The binder covers a mostly helical surface on a PIN domain nuclease from the TACK group, where aromatic and aliphatic side chains lie among acidic and basic ones. It approaches this surface with its third and fourth helices and the loop between them.

Target sequence: MEADEIVVDASVVVKWFLAEEDSEKALKLRDDHVSHKVILSAPTLMIYEVLNALKYSKVYSGEELSLIAKSLNGYGFKLYQLEGNLKERTIKTAAKHDLTIYDASYIALAEHLNTKLYTADNELAEKVPENVATIEEYPTQSNIREL

Starting binder: SRIREELSKAIEHLERVIERADSVSEEEFIREVKEFVRRFKPERVPPEAFSGVIRGMISLLIAVAAKGGALSREDMVRYMKLLLKRLKEWRAEQ

This is the structural model for those sequences.
């Protein structure tokens, strides 16, 4: 039986490295992923967004960022290209909800995988509640499979 | 202070792992990294003991230790030396 697949965006993954407020659920999700309780999926865009956010935070040196970037490959995210049916879904989602292509790519992926996007962006979760949950809604115990 | 004491424990432990890195097997090295991570992960220390950047850097070690192969031993030692520098600077501010 395979672990459940969920979509995550950069706002959540960044909290693994800039653990300020609301980090507890994001860290639980990381721990579940590395212990193989969940599969974390995202558009390839997510990697760019994480590294860009960390760079502009100005907390890490270039050498530190280089090692962090290498480590993102080691996390084993399931990354999706914007192509084929997913590209078409992304365009429709952006138009339907009046979203940027960037935000729509995450939501379209969640729809494509029949799962949820977990985000720290409360406005996005309120706008598309059928496919988007806030990271605060992430389960803390053995109920992960009931997502 | 309690924060300074916790930082000193982390510094001493990390220094030992770094010192031994060239003289132990890969399996022992990974085991020692995992033990450091287990002991000092953010959930195990007082909330203010580590700065946000230190917690983020320990987060990388958690992932690397769990997945294996993400960073070479050389890169892990280089990373741990950067973390050690951050820990010492933070302790000095406490």

All structures and effects on binding described here were computed, so they are plausible estimates rather than measurements. Each design placed one binder mutation on the parent, meaning the best design up to that point.

## Design 1: I62->D

I62, on helix 3, only grazed target R30 and D31. The I62->D variant was predicted to bind about as well as the parent. Aspartate stayed at the margin of R30, apparently too peripheral to matter, and was not kept.

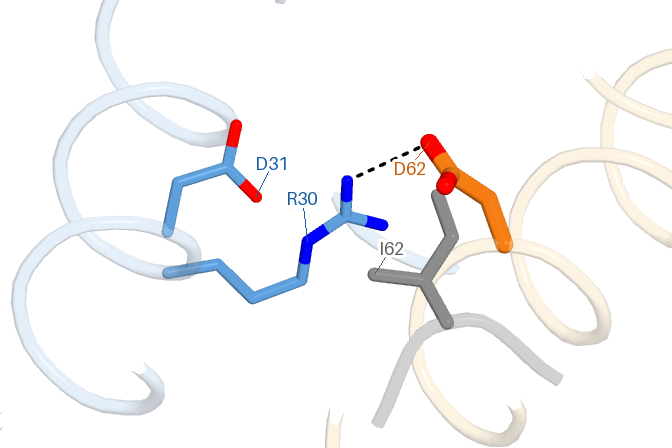
I62->D beside target R30 and D31, with the old side chain gray, the new one orange and target residues blue. These views use one predicted model apiece and draw its polar contacts as dashes; the text counts only contacts that most of the models share.

## Design 2: L82->M

L82, on helix 4, rested against target E63 and E64. In the model, the variant associated less readily than the parent. Methionine kept both contacts and reached target L67, while binder S59 settled against target R30. These added contacts do not explain the loss.

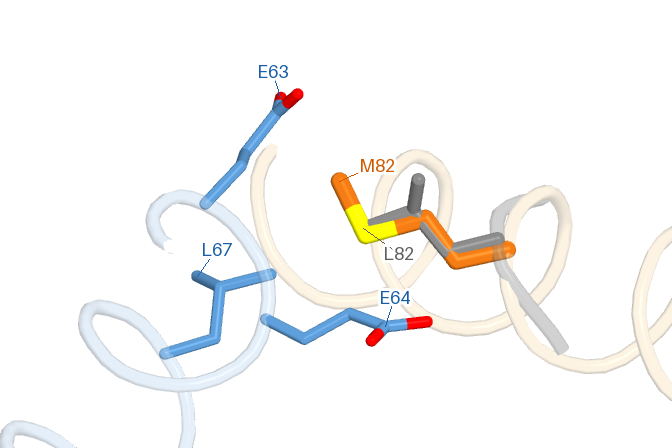
L82->M with target E63, E64 and L67.

## Design 3: R86->L

R86, on helix 4, formed a salt bridge with target E64 and a hydrogen bond to the backbone of target V59. Applied to the parent, R86->L disfavored predicted binding. Leucine found no lasting contact and the binder sat differently, suggesting that arginine's polar bonds had helped position it.

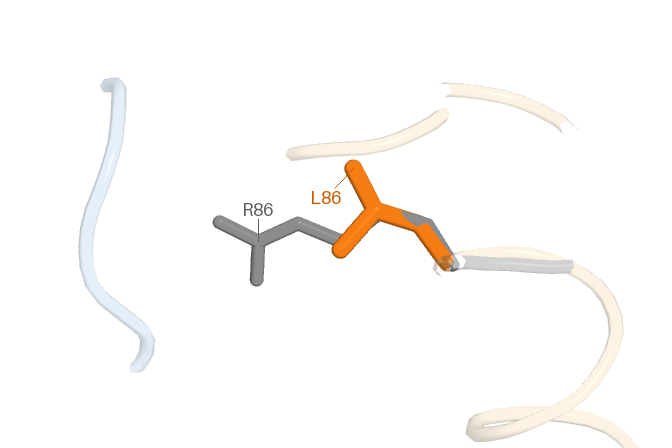
R86->L, with the old binder laid onto the new pose.

## Design 4: D75->Y

D75, on helix 4, lay against target L67 and paired with the charge of target K70. D75->Y was predicted to reduce affinity sharply. The binder could no longer be placed reliably, perhaps because a bulky neutral ring had replaced the lysine's partner.

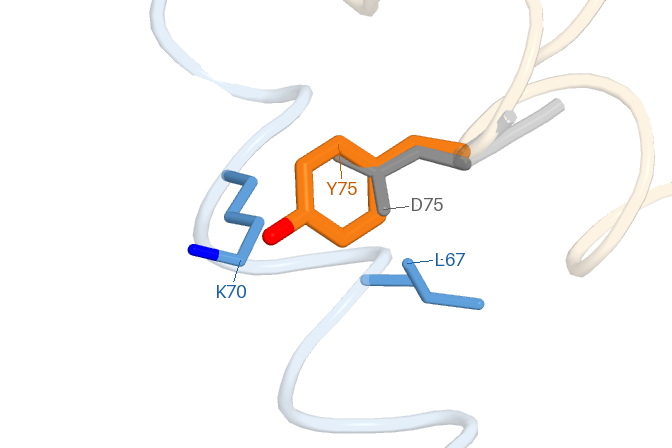
D75->Y with target L67 and K70.

## Design 5: R55->Q

R55, on helix 3, leaned on target A19. The computed outcome for R55->Q was a wash, and the parent stayed. Glutamine merely brushed target W16, so arginine's charge and contact seemed dispensable.

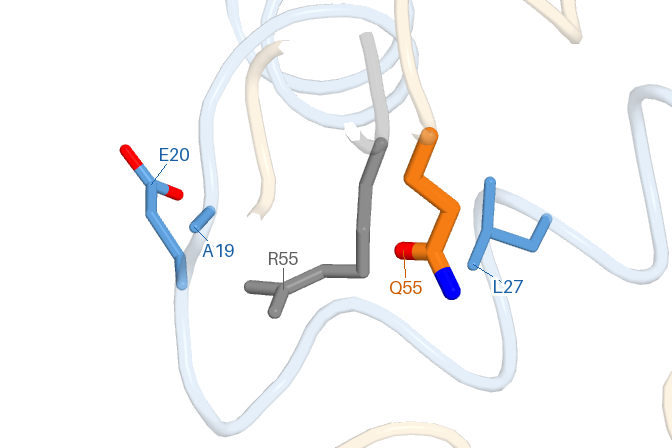
R55->Q with target A19, E20 and L27.

## Design 6: R86->T

This mutation replaced the arginine linking target E64 and the V59 backbone. The R86->T variant was expected to bind far worse, and no dependable arrangement of the complex emerged. Threonine, like leucine, is uncharged and presumably could not span the two partners.

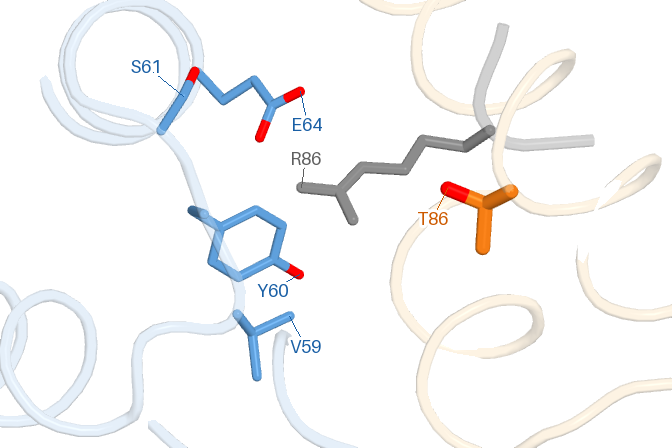
R86->T with target V59, Y60, S61 and E64.

## Design 7: G56->M

G56, on helix 3, made only glancing contact with target W16, F17 and Y60. The modelled variant associated more readily than the parent. Methionine nestled against target W16, F17, L18 and A19, its flexible nonpolar chain probably filling a hydrophobic space that glycine had left empty. This design became the parent.

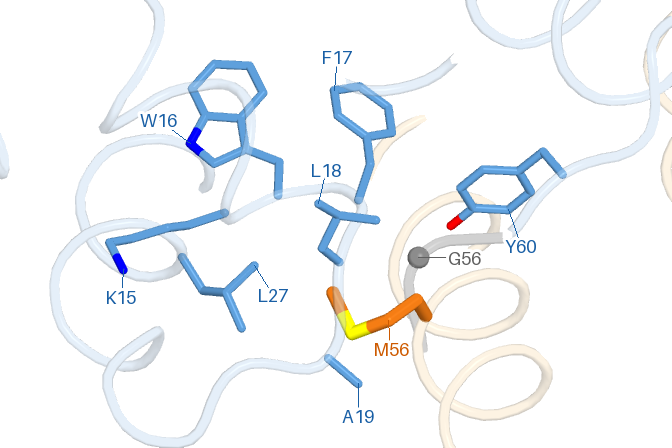
G56->M with target W16, F17, L18, A19 and their neighbors.

## Design 8: K67->W

K67, on helix 3, touched target V34 and Y75 and hydrogen-bonded to the Y75 backbone. In the prediction, K67->W disfavored binding. Tryptophan spread across target H33, V34, H36, Y75 and G76 and bonded to the backbone of G74 and Y75. This broader footprint leaves the loss unexplained.

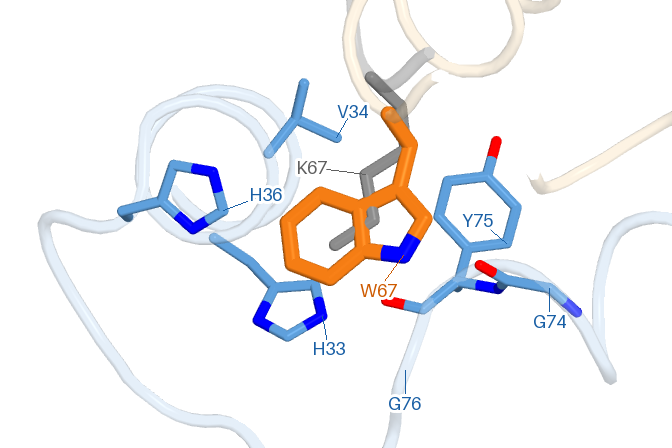
K67->W with target H33, V34, H36, G74, Y75 and G76.

## Design 9: L82->A

Here the leucine against target E63 and E64 was trimmed to a methyl group. L82->A was predicted to preserve affinity, and the parent was retained. Alanine scarcely reached E64, and binder K67 lost its hydrogen bond to target Y75. Leucine's packing apparently contributed little.

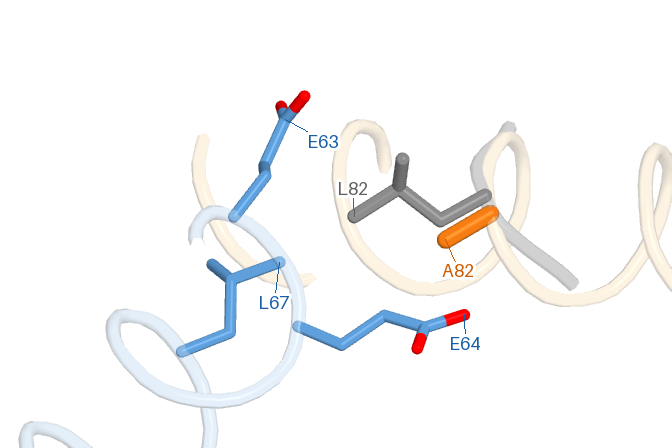
L82->A with target E63, E64 and L67.

## Design 10: L82->W

The same leucine, beside target E63 and E64, was exchanged for a large aromatic residue. The computed outcome was a heavy loss, with no trustworthy placement of the binder. Together with methionine, this suggested a site that dislikes side chains longer or bulkier than leucine.

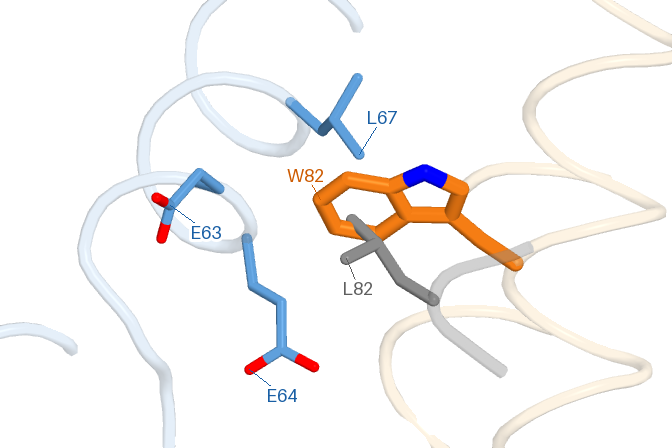
L82->W with target E63, E64 and L67.

## Design 11: A63->K

A63, on helix 3, sat against target R30 and Y75. The A63->K variant was predicted to bind far worse. Lysine formed a salt bridge with target D31 and touched V34, but pressed against the positive R30. Binder S59 and K67 lost backbone hydrogen bonds with target R30 and Y75, respectively. Crowding and repulsion probably outweighed the new bridge.

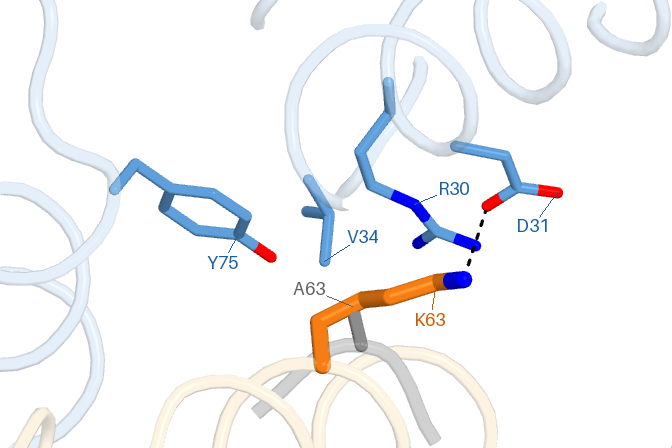
A63->K with target R30, D31, V34 and Y75.

## Design 12: M57->R

M57, on helix 3, lay along target E64. In the model, the variant associated much less readily than the parent. Arginine touched target Y60, paired with E64 and bonded to the V59 backbone, while binder R86 lost its own bond to V59. The newcomer seemed to compete for R86's partners.

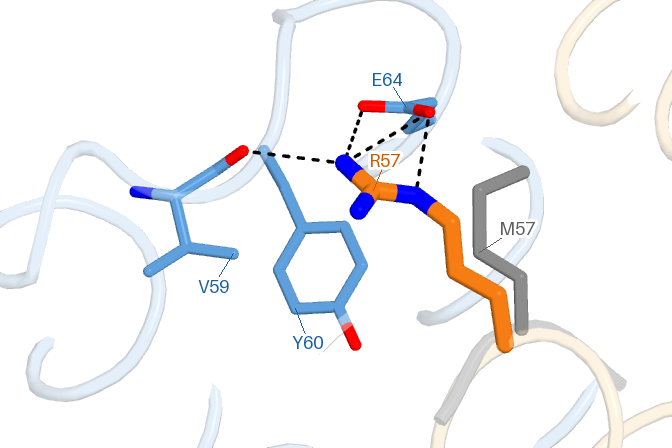
M57->R with target V59, Y60 and E64.

## Design 13: L82->N

A polar amide replaced the leucine facing target E63 and E64. Applied to the parent, L82->N was computed to be binding-neutral and was not adopted. Asparagine touched only E64, consistent with a position that needs no hydrophobic side chain.

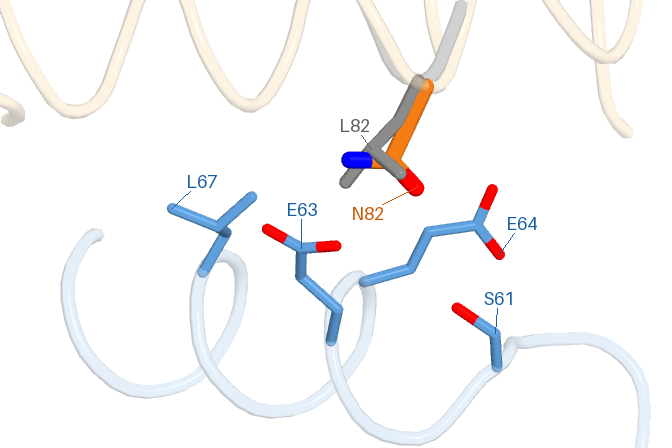
L82->N with target S61, E63, E64 and L67.

## Design 14: I62->R

In this parent, I62 had no persistent contact with the target. I62->R was predicted to enhance affinity. Arginine made a salt bridge with target D31, despite lying near the like-charged R30. Its reach and positive charge probably supplied what aspartate could not, although binder K67 lost its hydrogen bond to target Y75. The mutation joined G56->M in the parent.

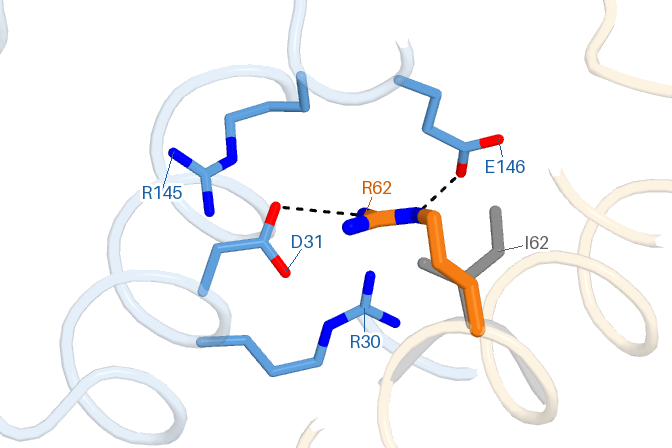
I62->R with target R30, D31, R145 and E146.

## Design 15: A70->M

A70, in the loop between helices 3 and 4, touched target G74. Against the parent, the modelled outcome was a gain. Methionine covered target S71, G74 and Y75, likely burying surface beyond alanine's reach. Binder L60 also gained contact with target S71, while binder K67 left target V34. The mutation was carried forward.

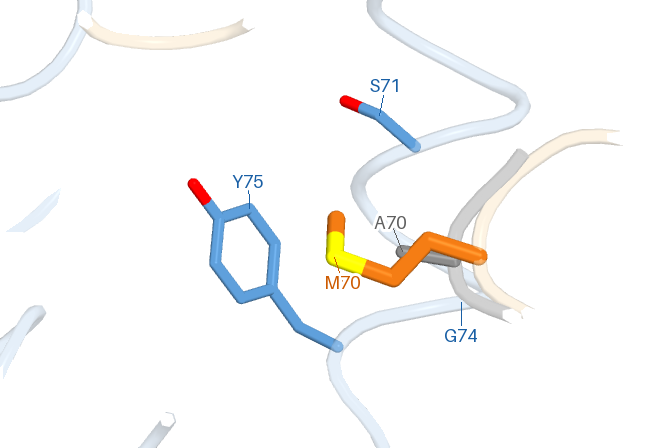
A70->M with target S71, G74 and Y75.

## Design 16: M57->K

M57 still rested on target E64. The M57->K variant was expected to bind far worse than the parent. Lysine paired with E64 and touched target Y60, but binder V53, L60 and D75 lost packing against target Y60, S71 and K70, respectively. As with arginine, a positive charge here appeared to unsettle existing contacts.

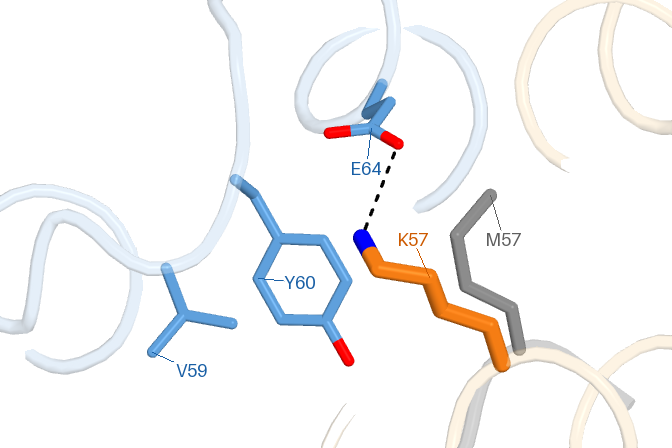
M57->K with target V59, Y60 and E64.

## Design 17: L82->N

This mutation recurred on the updated parent, where L82 still met target E63 and E64. The modelled variant associated about as readily as the parent, which was retained. Asparagine touched E64 and now hydrogen-bonded to E63, perhaps merely replacing a bond to water.

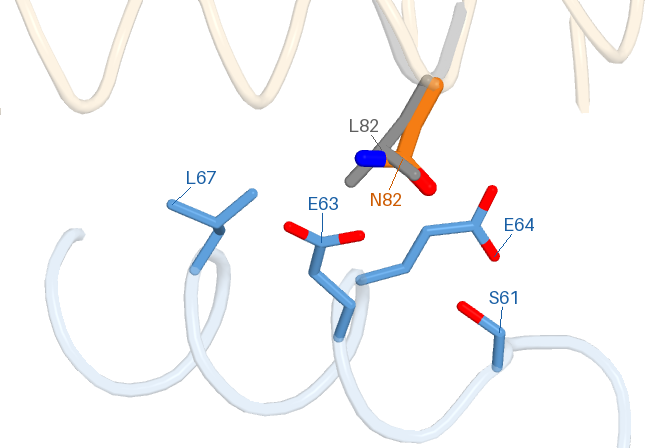
L82->N with target S61, E63, E64 and L67.

## Design 18: R86->P

R86 still held target E64 and the V59 backbone. R86->P strongly disfavored predicted binding. Proline made no stable contact, and binder V53 and M57 came away from target Y60 and E64. Like leucine and threonine, it removed a probable anchor, and it may also have strained helix 4.

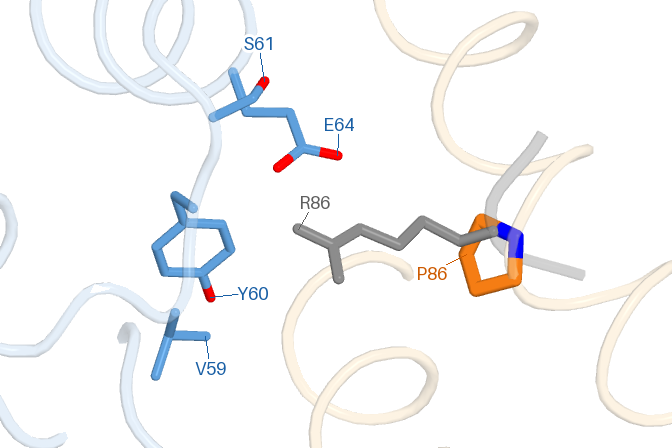
R86->P with target V59, Y60, S61 and E64.

## What the target wants

The best design came from design 15 and carried G56->M + I62->R + A70->M. Its predicted binding was far better than that of the starting binder, and its interface was modelled with confidence.

Final binder: SRIREELSKAIEHLERVIERADSVSEEEFIREVKEFVRRFKPERVPPEAFSGVIRMMISLLRAVAAKGGMLSREDMVRYMKLLLKRLKEWRAEQ

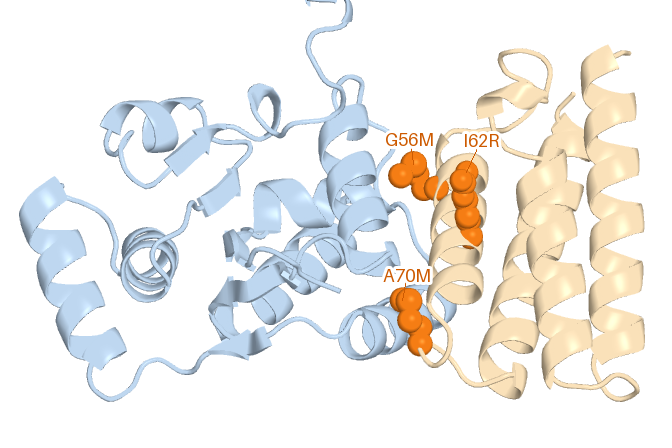
The final complex, with the target pale blue, the binder pale orange and the side chains that differ from the start as orange spheres.

The predictions favor flexible nonpolar side chains at binder position 56, against target W16 through A19 and L27, and at position 70, over target S71, G74 and Y75. They also favor three charge pairs: binder R62 with target D31, binder D75 with target K70, and binder R86 with target E64, the last reinforced by a bond to the target's V59 backbone. Binder V53, S59, L60, L71, R78 and Y79 also lined the interface but were never varied.

Elsewhere on the binder, the predictions favor a small residue at 63, uncharged methionine at 57, lysine over tryptophan at 67, and nothing longer or bulkier than leucine at 82. They argue against replacing D75 or R86, and against adding salt bridges at 57 or 63 that come at the expense of existing contacts.